Substitutions in a nanobody against a Paenibacillus sigma-70 region 4 protein

The target was an RNA polymerase sigma-70 region 4 domain-containing protein from Paenibacillus.

Target sequence: MESLILEITKEDKSAVKRLLSHYPKMMGTIEALRRKENRTKLEEQTLESWGRIVNELDSAMKMIEDEETRRIVEHRYIKAKKYKLTVDLFYSENLSERTIDRRLNAGIESITEALKRSEVI

Starting nanobody, numbered sequentially along the chain: QVQLVESGGGLVQAGGSLRLSCAASGSSISINAVGWYRQAPGKQRELVAAIDPLAKTNYADSVKGRFTLSRDNAKNTVYLQMNSLKPEDTAVYYCNVASGREYWGQGTQVTVSS

Predicted structure:
């Protein structure tokens, strides 16, 4: 091999997509747990792990250099819009579906690399 | 709202095995931390196994190597495989999901005879 880069598996990307698709639920749950006076041990573990995951997702999103890629990933995953709605929005901004797909994949890869480096996944 | 149903308990001889199931309905638990607690008579409820959203598991020292927790997201179910059971494992086992509100099942009795 003439170059070595971080190895990202299909399973890694699937895990990231799953985390991103539940971002609003994680935020809502974190807020609810923080308001509780008494938490179970499992709830404490949830607050710690989901808090870390959300922080790392937020950081990974900010590190996406290409603004267009960041906007597409945010619409699709952080705002939790269906794929077709994301395509329709960015189609109206003169992006082809092929370009939108390429940007989504690049964004997912960037986030996956960040989460592997931080050992979230 | 999540509803949890535990099953799979029963009477077993020491050294035997049981598999507990925690089936969830009402909403997905695929990304939730899920735990199994147990409570023996006169004892406090203790966390024996937990699985987090990234499928990382943790276990109480008393059950490490004997209990294995797994998740089947397609069935919205978490399993606790209990091997090499000992009389001190006798307890009511409860499934718990951390989701901002506390959700518990009704429990399933595990009795291990010597």
């Amino acid at each position: 091999m003439e170059s070595l880069i971080l190895e990202i598996t299909k399973e890694d990307k699937s895990a990231v997509k799953r985390l991103l698709s539940h971002y609003p639920k994680m935020m809502g749950t974190i807020e609810a747990l923080r308001r509780k006076e008494n938490r179970t041990k499992l709830e404490e573990q949830t607050l710690e792990s989901w808090g870390r995951i959300v922080n790392e997702l937020d950081s990974a999103m900010k590190m996406i250099e290409d603004e267009e890629t960041r906007r597409i990933v945010e619409h699709r995953y952080i705002k939790a819009k269906k794929y077709k709605l994301t395509v329709d929005l960015f189609y109206s901004e003169n992006l082809s579906e092929r370009t939108i797909d390429r940007r989504l994949n690049a964004g997912i890869e960037s986030i996956t690399e960040a989460l592997k480096r931080s050992e979230v996944i | 709202q999540v509803q949890l149903v535990e099953s799979g308990g029963g009477l077993v001889q020491a050294g035997g095995s049981l598999r507990l199931s925690c089936a969830a309905s009402g909403s997905s638990i695929s990304i939730n931390a899920v735990g199994w607690y147990r409570q023996a008579p006169g004892k406090q409820r203790e966390l024996v196994a937990a699985i987090d959203p990234l499928a990382k598991t943790n276990y109480a020292d008393s059950v490490k190597g004997r209990f294995t927790l797994s998740r089947d997201n397609a069935k919205n179910t978490v399993y606790l495989q209990m091997n090499s059971l000992k009389p001190e494992d006798t307890a009511v086992y409860y499934c718990n999901v951390a989701s901002g509100r506390e959700y518990w099942g009704q429990g399933t009795q595990v009795t291990v005879s010597s």

All structures and binding effects described here were predicted by computation, and none was measured.

1. A33F enlarged a CDR1 alanine that lay against target L42 and T46. Per the model, the substitution probably impaired recognition of the target, and the starting design remained the parent sequence. No reliable pose emerged, which suggested that there was too little room for a phenyl ring against this helix.

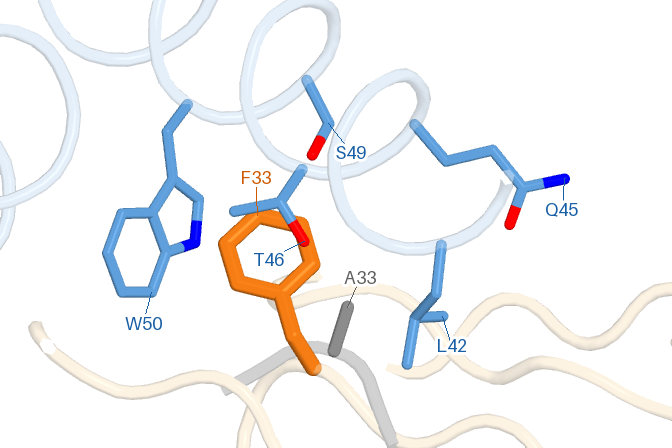
A33F laid onto the parent's pose near target L42, Q45, T46, S49 and W50, with the old side chain gray, the new one orange and target residues blue. Each close-up shows one of several predicted models, with close polar atoms joined by dashes; some don't hold up in repeat predictions, and the text doesn't count them.

2. A50S added a hydroxyl to a CDR2 alanine that only grazed target L42 and Q45. The variant was predicted to be a much stronger binder and became the parent sequence. S50 hydrogen-bonded to target Q45, and binder D52, P53 and L54 settled against target S49, although binder I31 lost target K25. The hydroxyl probably gave the glutamine a partner at little cost in bulk, helping to seat CDR2.

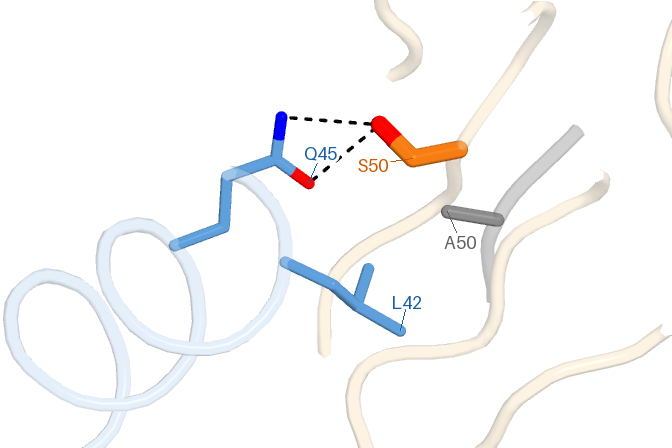
A50S beside target L42 and Q45.

3. I31M altered a CDR1 residue whose side chain rested on target R18 and H22 and whose backbone hydrogen-bonded to target W50. Compared with the parent sequence, it produced far looser predicted binding. M31 kept H22 and the backbone bond and exchanged R18 for L19. Some contacts appeared elsewhere, but CDR2 came away from target S49. The shorter, branched isoleucine may have held the loops in better register.

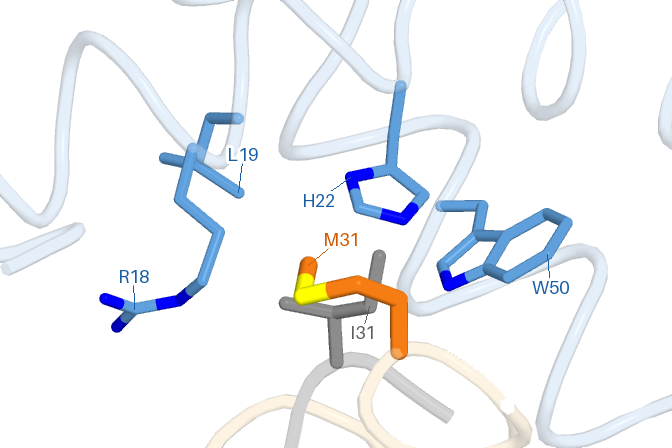
I31M among target R18, L19, H22 and W50.

4. L54G removed a CDR2 side chain that lay across target S49, R52, I53 and V120. Following this substitution, the target was expected to be bound much worse than by the parent sequence. The model could not place the variant with confidence. Most likely the leucine was a hydrophobic anchor, and glycine both left that patch uncovered and loosened the loop.

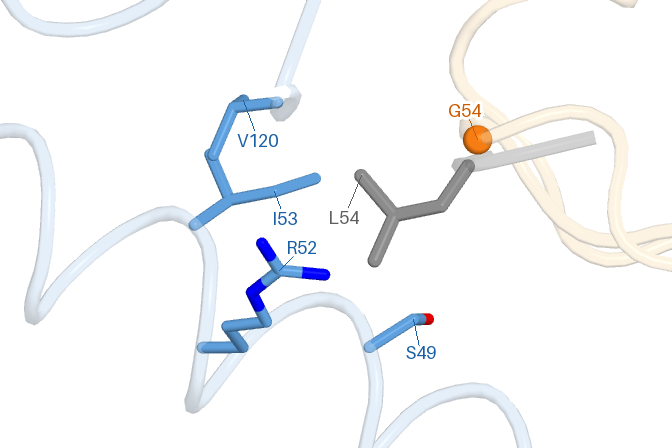
L54G laid onto the parent's pose near target S49, R52, I53 and V120.

5. I31P+G35A combined a proline at the position touching target R18, H22 and W50 with a methyl group on a glycine that brushed target L42. In the model, the pair severely impaired recognition. The binder shifted, with P31 against target H22, K25 and W50 and A35 against L42. CDR1 found new hydrogen bonds to target K25 and T29, but the bond from position 31 to W50 was gone, as was the one from binder S50 to target Q45. Proline has no backbone NH to donate, which may have mattered, though either substitution could have moved the binder.

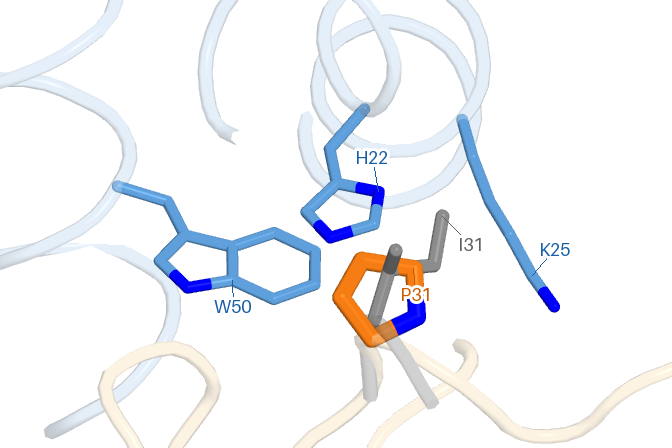
I31P near target H22, K25 and W50, with the old binder laid onto the new pose.

6. A98W+G100L put two large side chains into CDR3. A98 had touched target L42 and E43 and made a backbone hydrogen bond to T46, while G100 had scarcely reached target T29. The variant was a far weaker binder by prediction, with no dependable pose. Crowding by the indole and loss of the glycine's backbone freedom were both plausible causes, and this variant could not separate them.

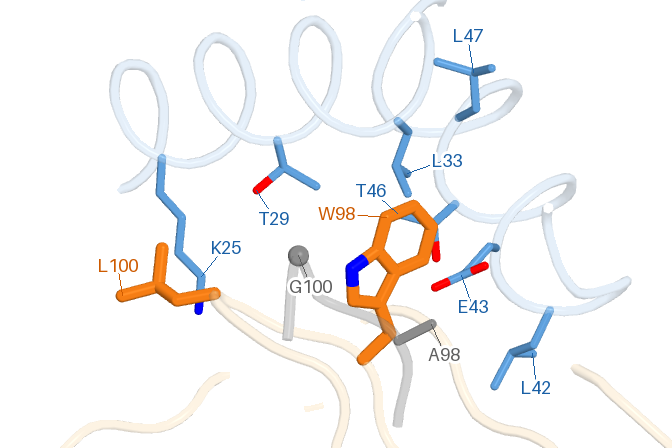
A98W+G100L laid onto the parent's pose near target K25, T29, L33, L42, E43, T46 and L47.

7. S50D placed a carboxylate where the serine had hydrogen-bonded to target Q45. Modelled binding was much looser than that of the parent sequence, and no trustworthy pose was found. Aspartate is larger, costly to strip of water and unable to donate a hydrogen bond as serine does, so the site seemed to favor a small neutral group.

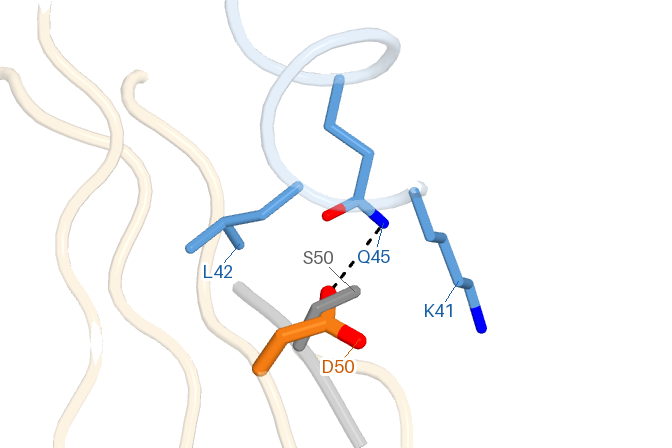
S50D near target K41, L42 and Q45.

8. A33V+A98D replaced two alanines, the first touching target L42 and T46 and the second target L42, E43 and T46. With both substitutions, the target was predicted to be bound far worse. The complex had no well-defined arrangement. Valine may have crowded position 33, as phenylalanine seemed to, and aspartate may have been repelled by target E43, but neither was tested alone.

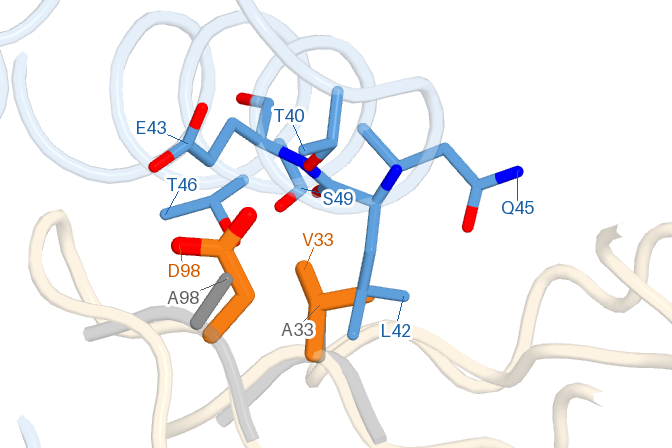
A33V+A98D laid onto the parent's pose near target T40, L42, E43, Q45, T46 and S49.

9. L54D put an acid in place of the leucine covering target S49, R52, I53 and V120. According to the model, recognition probably suffered greatly. The variant could not be positioned reliably, despite the prospect of pairing with target R52. Together with L54G, this implied that the position needed nonpolar bulk against target I53 and V120.

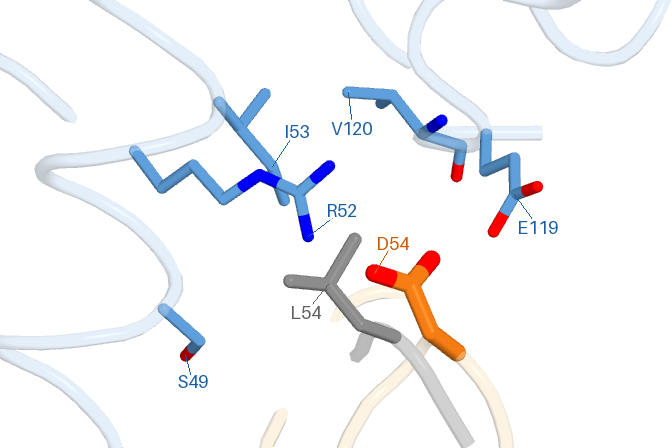
L54D laid onto the parent's pose near target S49, R52, I53, E119 and V120.

10. A98M lengthened the CDR3 alanine beside target L42, E43 and T46. The variant was computed to be a stronger binder and became the parent sequence, carrying A50S with it. M98 lay against those same residues and reached on to target L33, although the backbone bond to T46 was no longer seen. Binder S99 gained a hydrogen bond to target K25 and binder I31 met target L19, while binder N96 left target L42. The flexible, unbranched methionine probably filled nonpolar space that alanine could not reach.

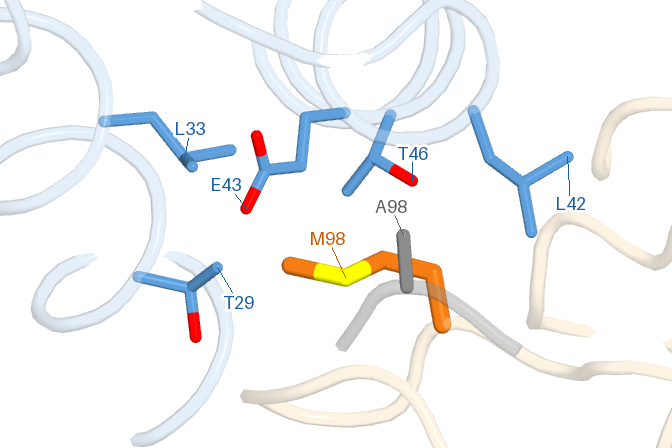
A98M among target T29, L33, L42, E43 and T46.

11. D52T changed a CDR2 aspartate that was only lightly in contact with target S49. It produced predicted binding equivalent to that of the parent sequence, and was not carried forward. T52 leaned on target Q45 instead. Neither the aspartate's charge nor the new contact appeared to count for much.

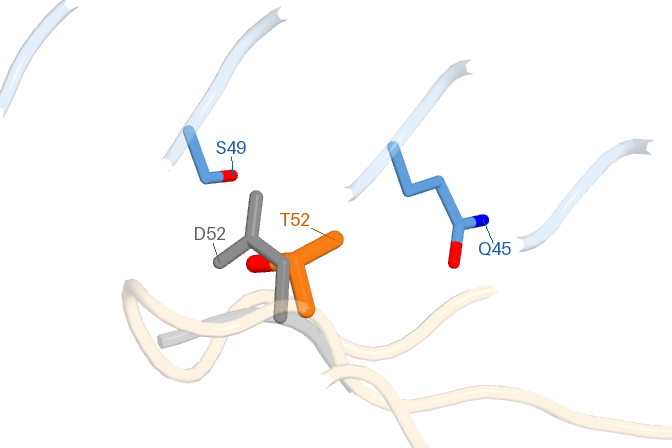
D52T beside target Q45 and S49.

12. P53Y replaced the CDR2 proline that sat on target S49 and W50. After this substitution, the target was expected to be bound much less well. Y53 lay on target I53 and V120, while binder L54 lost target S49 and I53. New contacts from binder I31 and N96 did not compensate. The tyrosine apparently competed with the leucine for its patch, and the loop may also have missed the proline's rigidity.

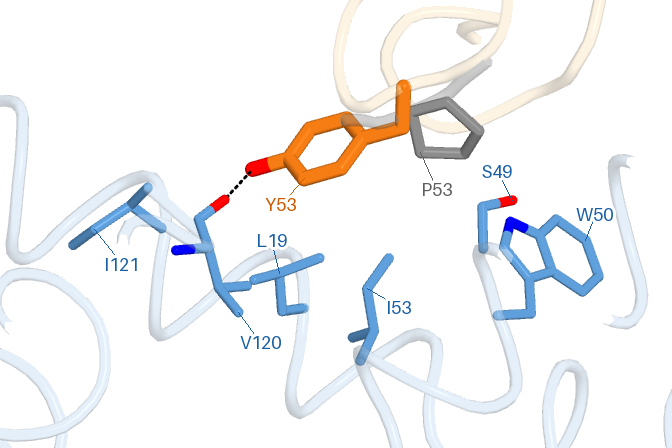
P53Y near target L19, S49, W50, I53, V120 and I121.

13. M98F put a ring in place of the methionine lying along target L33, L42, E43 and T46. Per the model, it probably weakened recognition, so methionine stayed. F98 kept all those partners and added target T29, while binder I31 gained target W50 and binder N96 regained target L42. The contacts did not explain the decline, though a rigid ring may have fitted the surface less comfortably than a flexible chain.

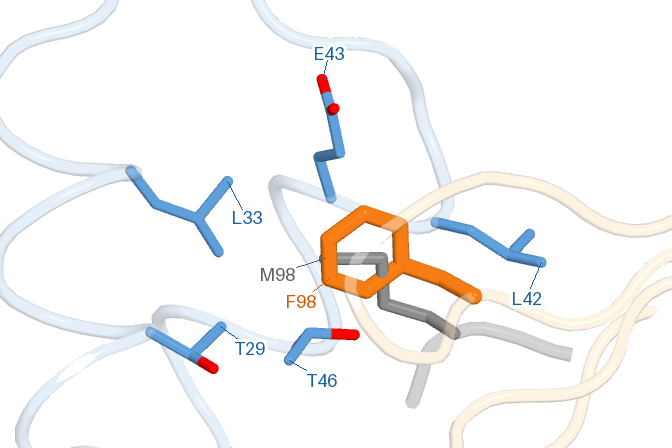
M98F among target T29, L33, L42, E43 and T46.

14. S99R introduced a positive charge at the CDR3 serine that hydrogen-bonded to target K25. The variant was predicted to be a much weaker binder. R99 formed a salt bridge with target E119, but in a shifted pose in which binder I31 lost target L19 and its backbone bond to W50, and binder P53 left target S49. A long cation probably sat poorly beside target K25, and the new salt bridge did not make up for the displacement.

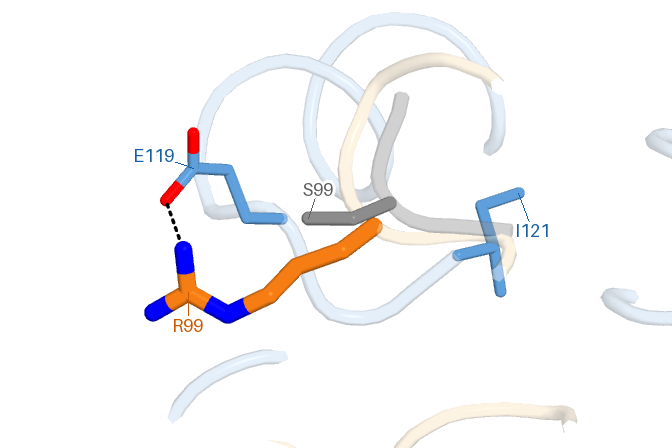
S99R near target E119 and I121, with the old binder laid onto the new pose.

15. S30G trimmed a CDR1 serine that just skimmed target R18. Computed binding was about the same as for the parent sequence, which was retained. G30 made no consistent contact with the target, as would suit a peripheral position where the serine had contributed little.

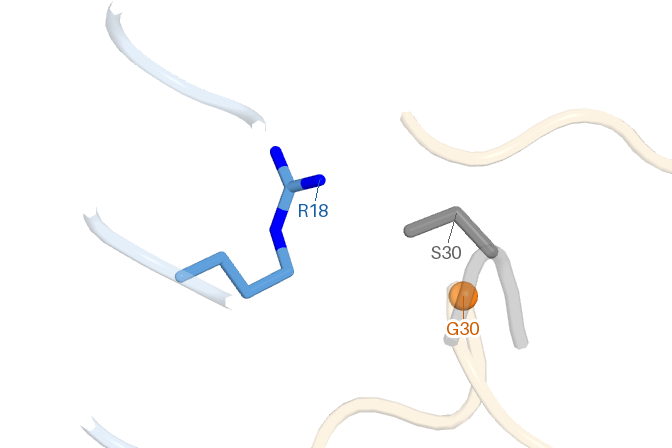
S30G beside target R18.

16. N32D turned a CDR1 amide at the edge of target W50 into an acid. Following the substitution, the target was bound less well in the model, and the parent sequence stood. D32 only brushed target K25 and W50, although binder I31 and N96 gained contacts with target W50 and L42, respectively. The carboxylate formed no salt bridge with the lysine, so it may have given up water beside the indole for little return.

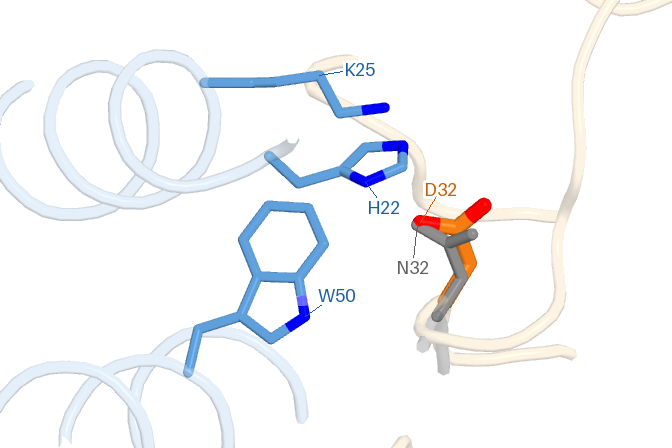
N32D near target H22, K25 and W50.

17. N32Y+S99D changed both the asparagine that grazed target W50 and the serine bonded to target K25. Per the model, the pair probably enhanced recognition, and it was adopted. Y32 packed against W50, while D99 made a salt bridge with K25, hydrogen-bonded to target H22 and also touched W50. Binder A33, Y37 and P53 gained contacts, whereas binder L54, M98 and E102 lost target S49, L42 and T40, respectively. An aromatic partner for the tryptophan and an acid for the lysine both made chemical sense, but the gain could not be assigned to either alone.

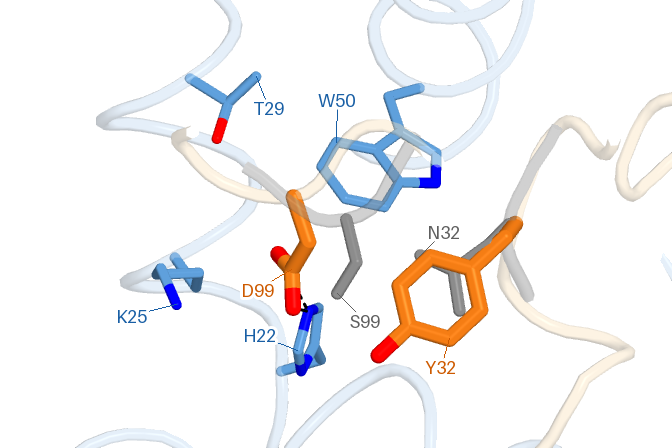
N32Y+S99D among target H22, K25, T29 and W50.

The best design overall was this last variant, which carried N32Y+A50S+A98M+S99D. It was predicted to bind far better than the starting nanobody, with a confidently modelled interface.

Final sequence: QVQLVESGGGLVQAGGSLRLSCAASGSSISIYAVGWYRQAPGKQRELVASIDPLAKTNYADSVKGRFTLSRDNAKNTVYLQMNSLKPEDTAVYYCNVMDGREYWGQGTQVTVSS

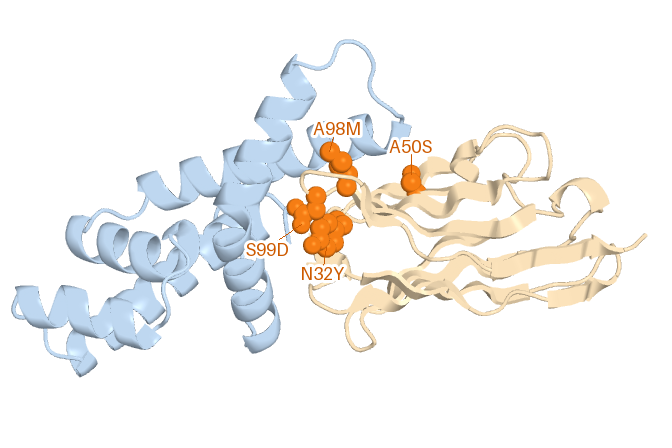
The whole final complex, with the target pale blue, the binder pale orange and the side chains that differ from the start as orange spheres.

The predictions favored a binder that combined close nonpolar packing with a few well-placed polar groups. In CDR2, they called for a small neutral hydrogen-bonding residue at 50 to meet target Q45, proline at 53, and leucine at 54 over target I53 and V120. In CDR3, they favored a flexible hydrophobic chain at 98, reaching target L33 and T46. Around target H22, K25 and W50, they preferred isoleucine at 31 with its backbone hydrogen bond intact, and tyrosine at 32 together with aspartate at 99. Framework Y37 and L47 against target L42 and K41, and a salt bridge from binder K56 to target E48, added to the final interface but were never varied. Binder positions 30 and 52 tolerated the substitutions tried.

The predictions argued against aromatic bulk at binder positions 33, 53 and 98, acids at 32, 50 and 54, glycine at 54, methionine at 31 and arginine at 99. New contacts did not by themselves improve predicted binding, and both variants that settled into a shifted pose fared much worse.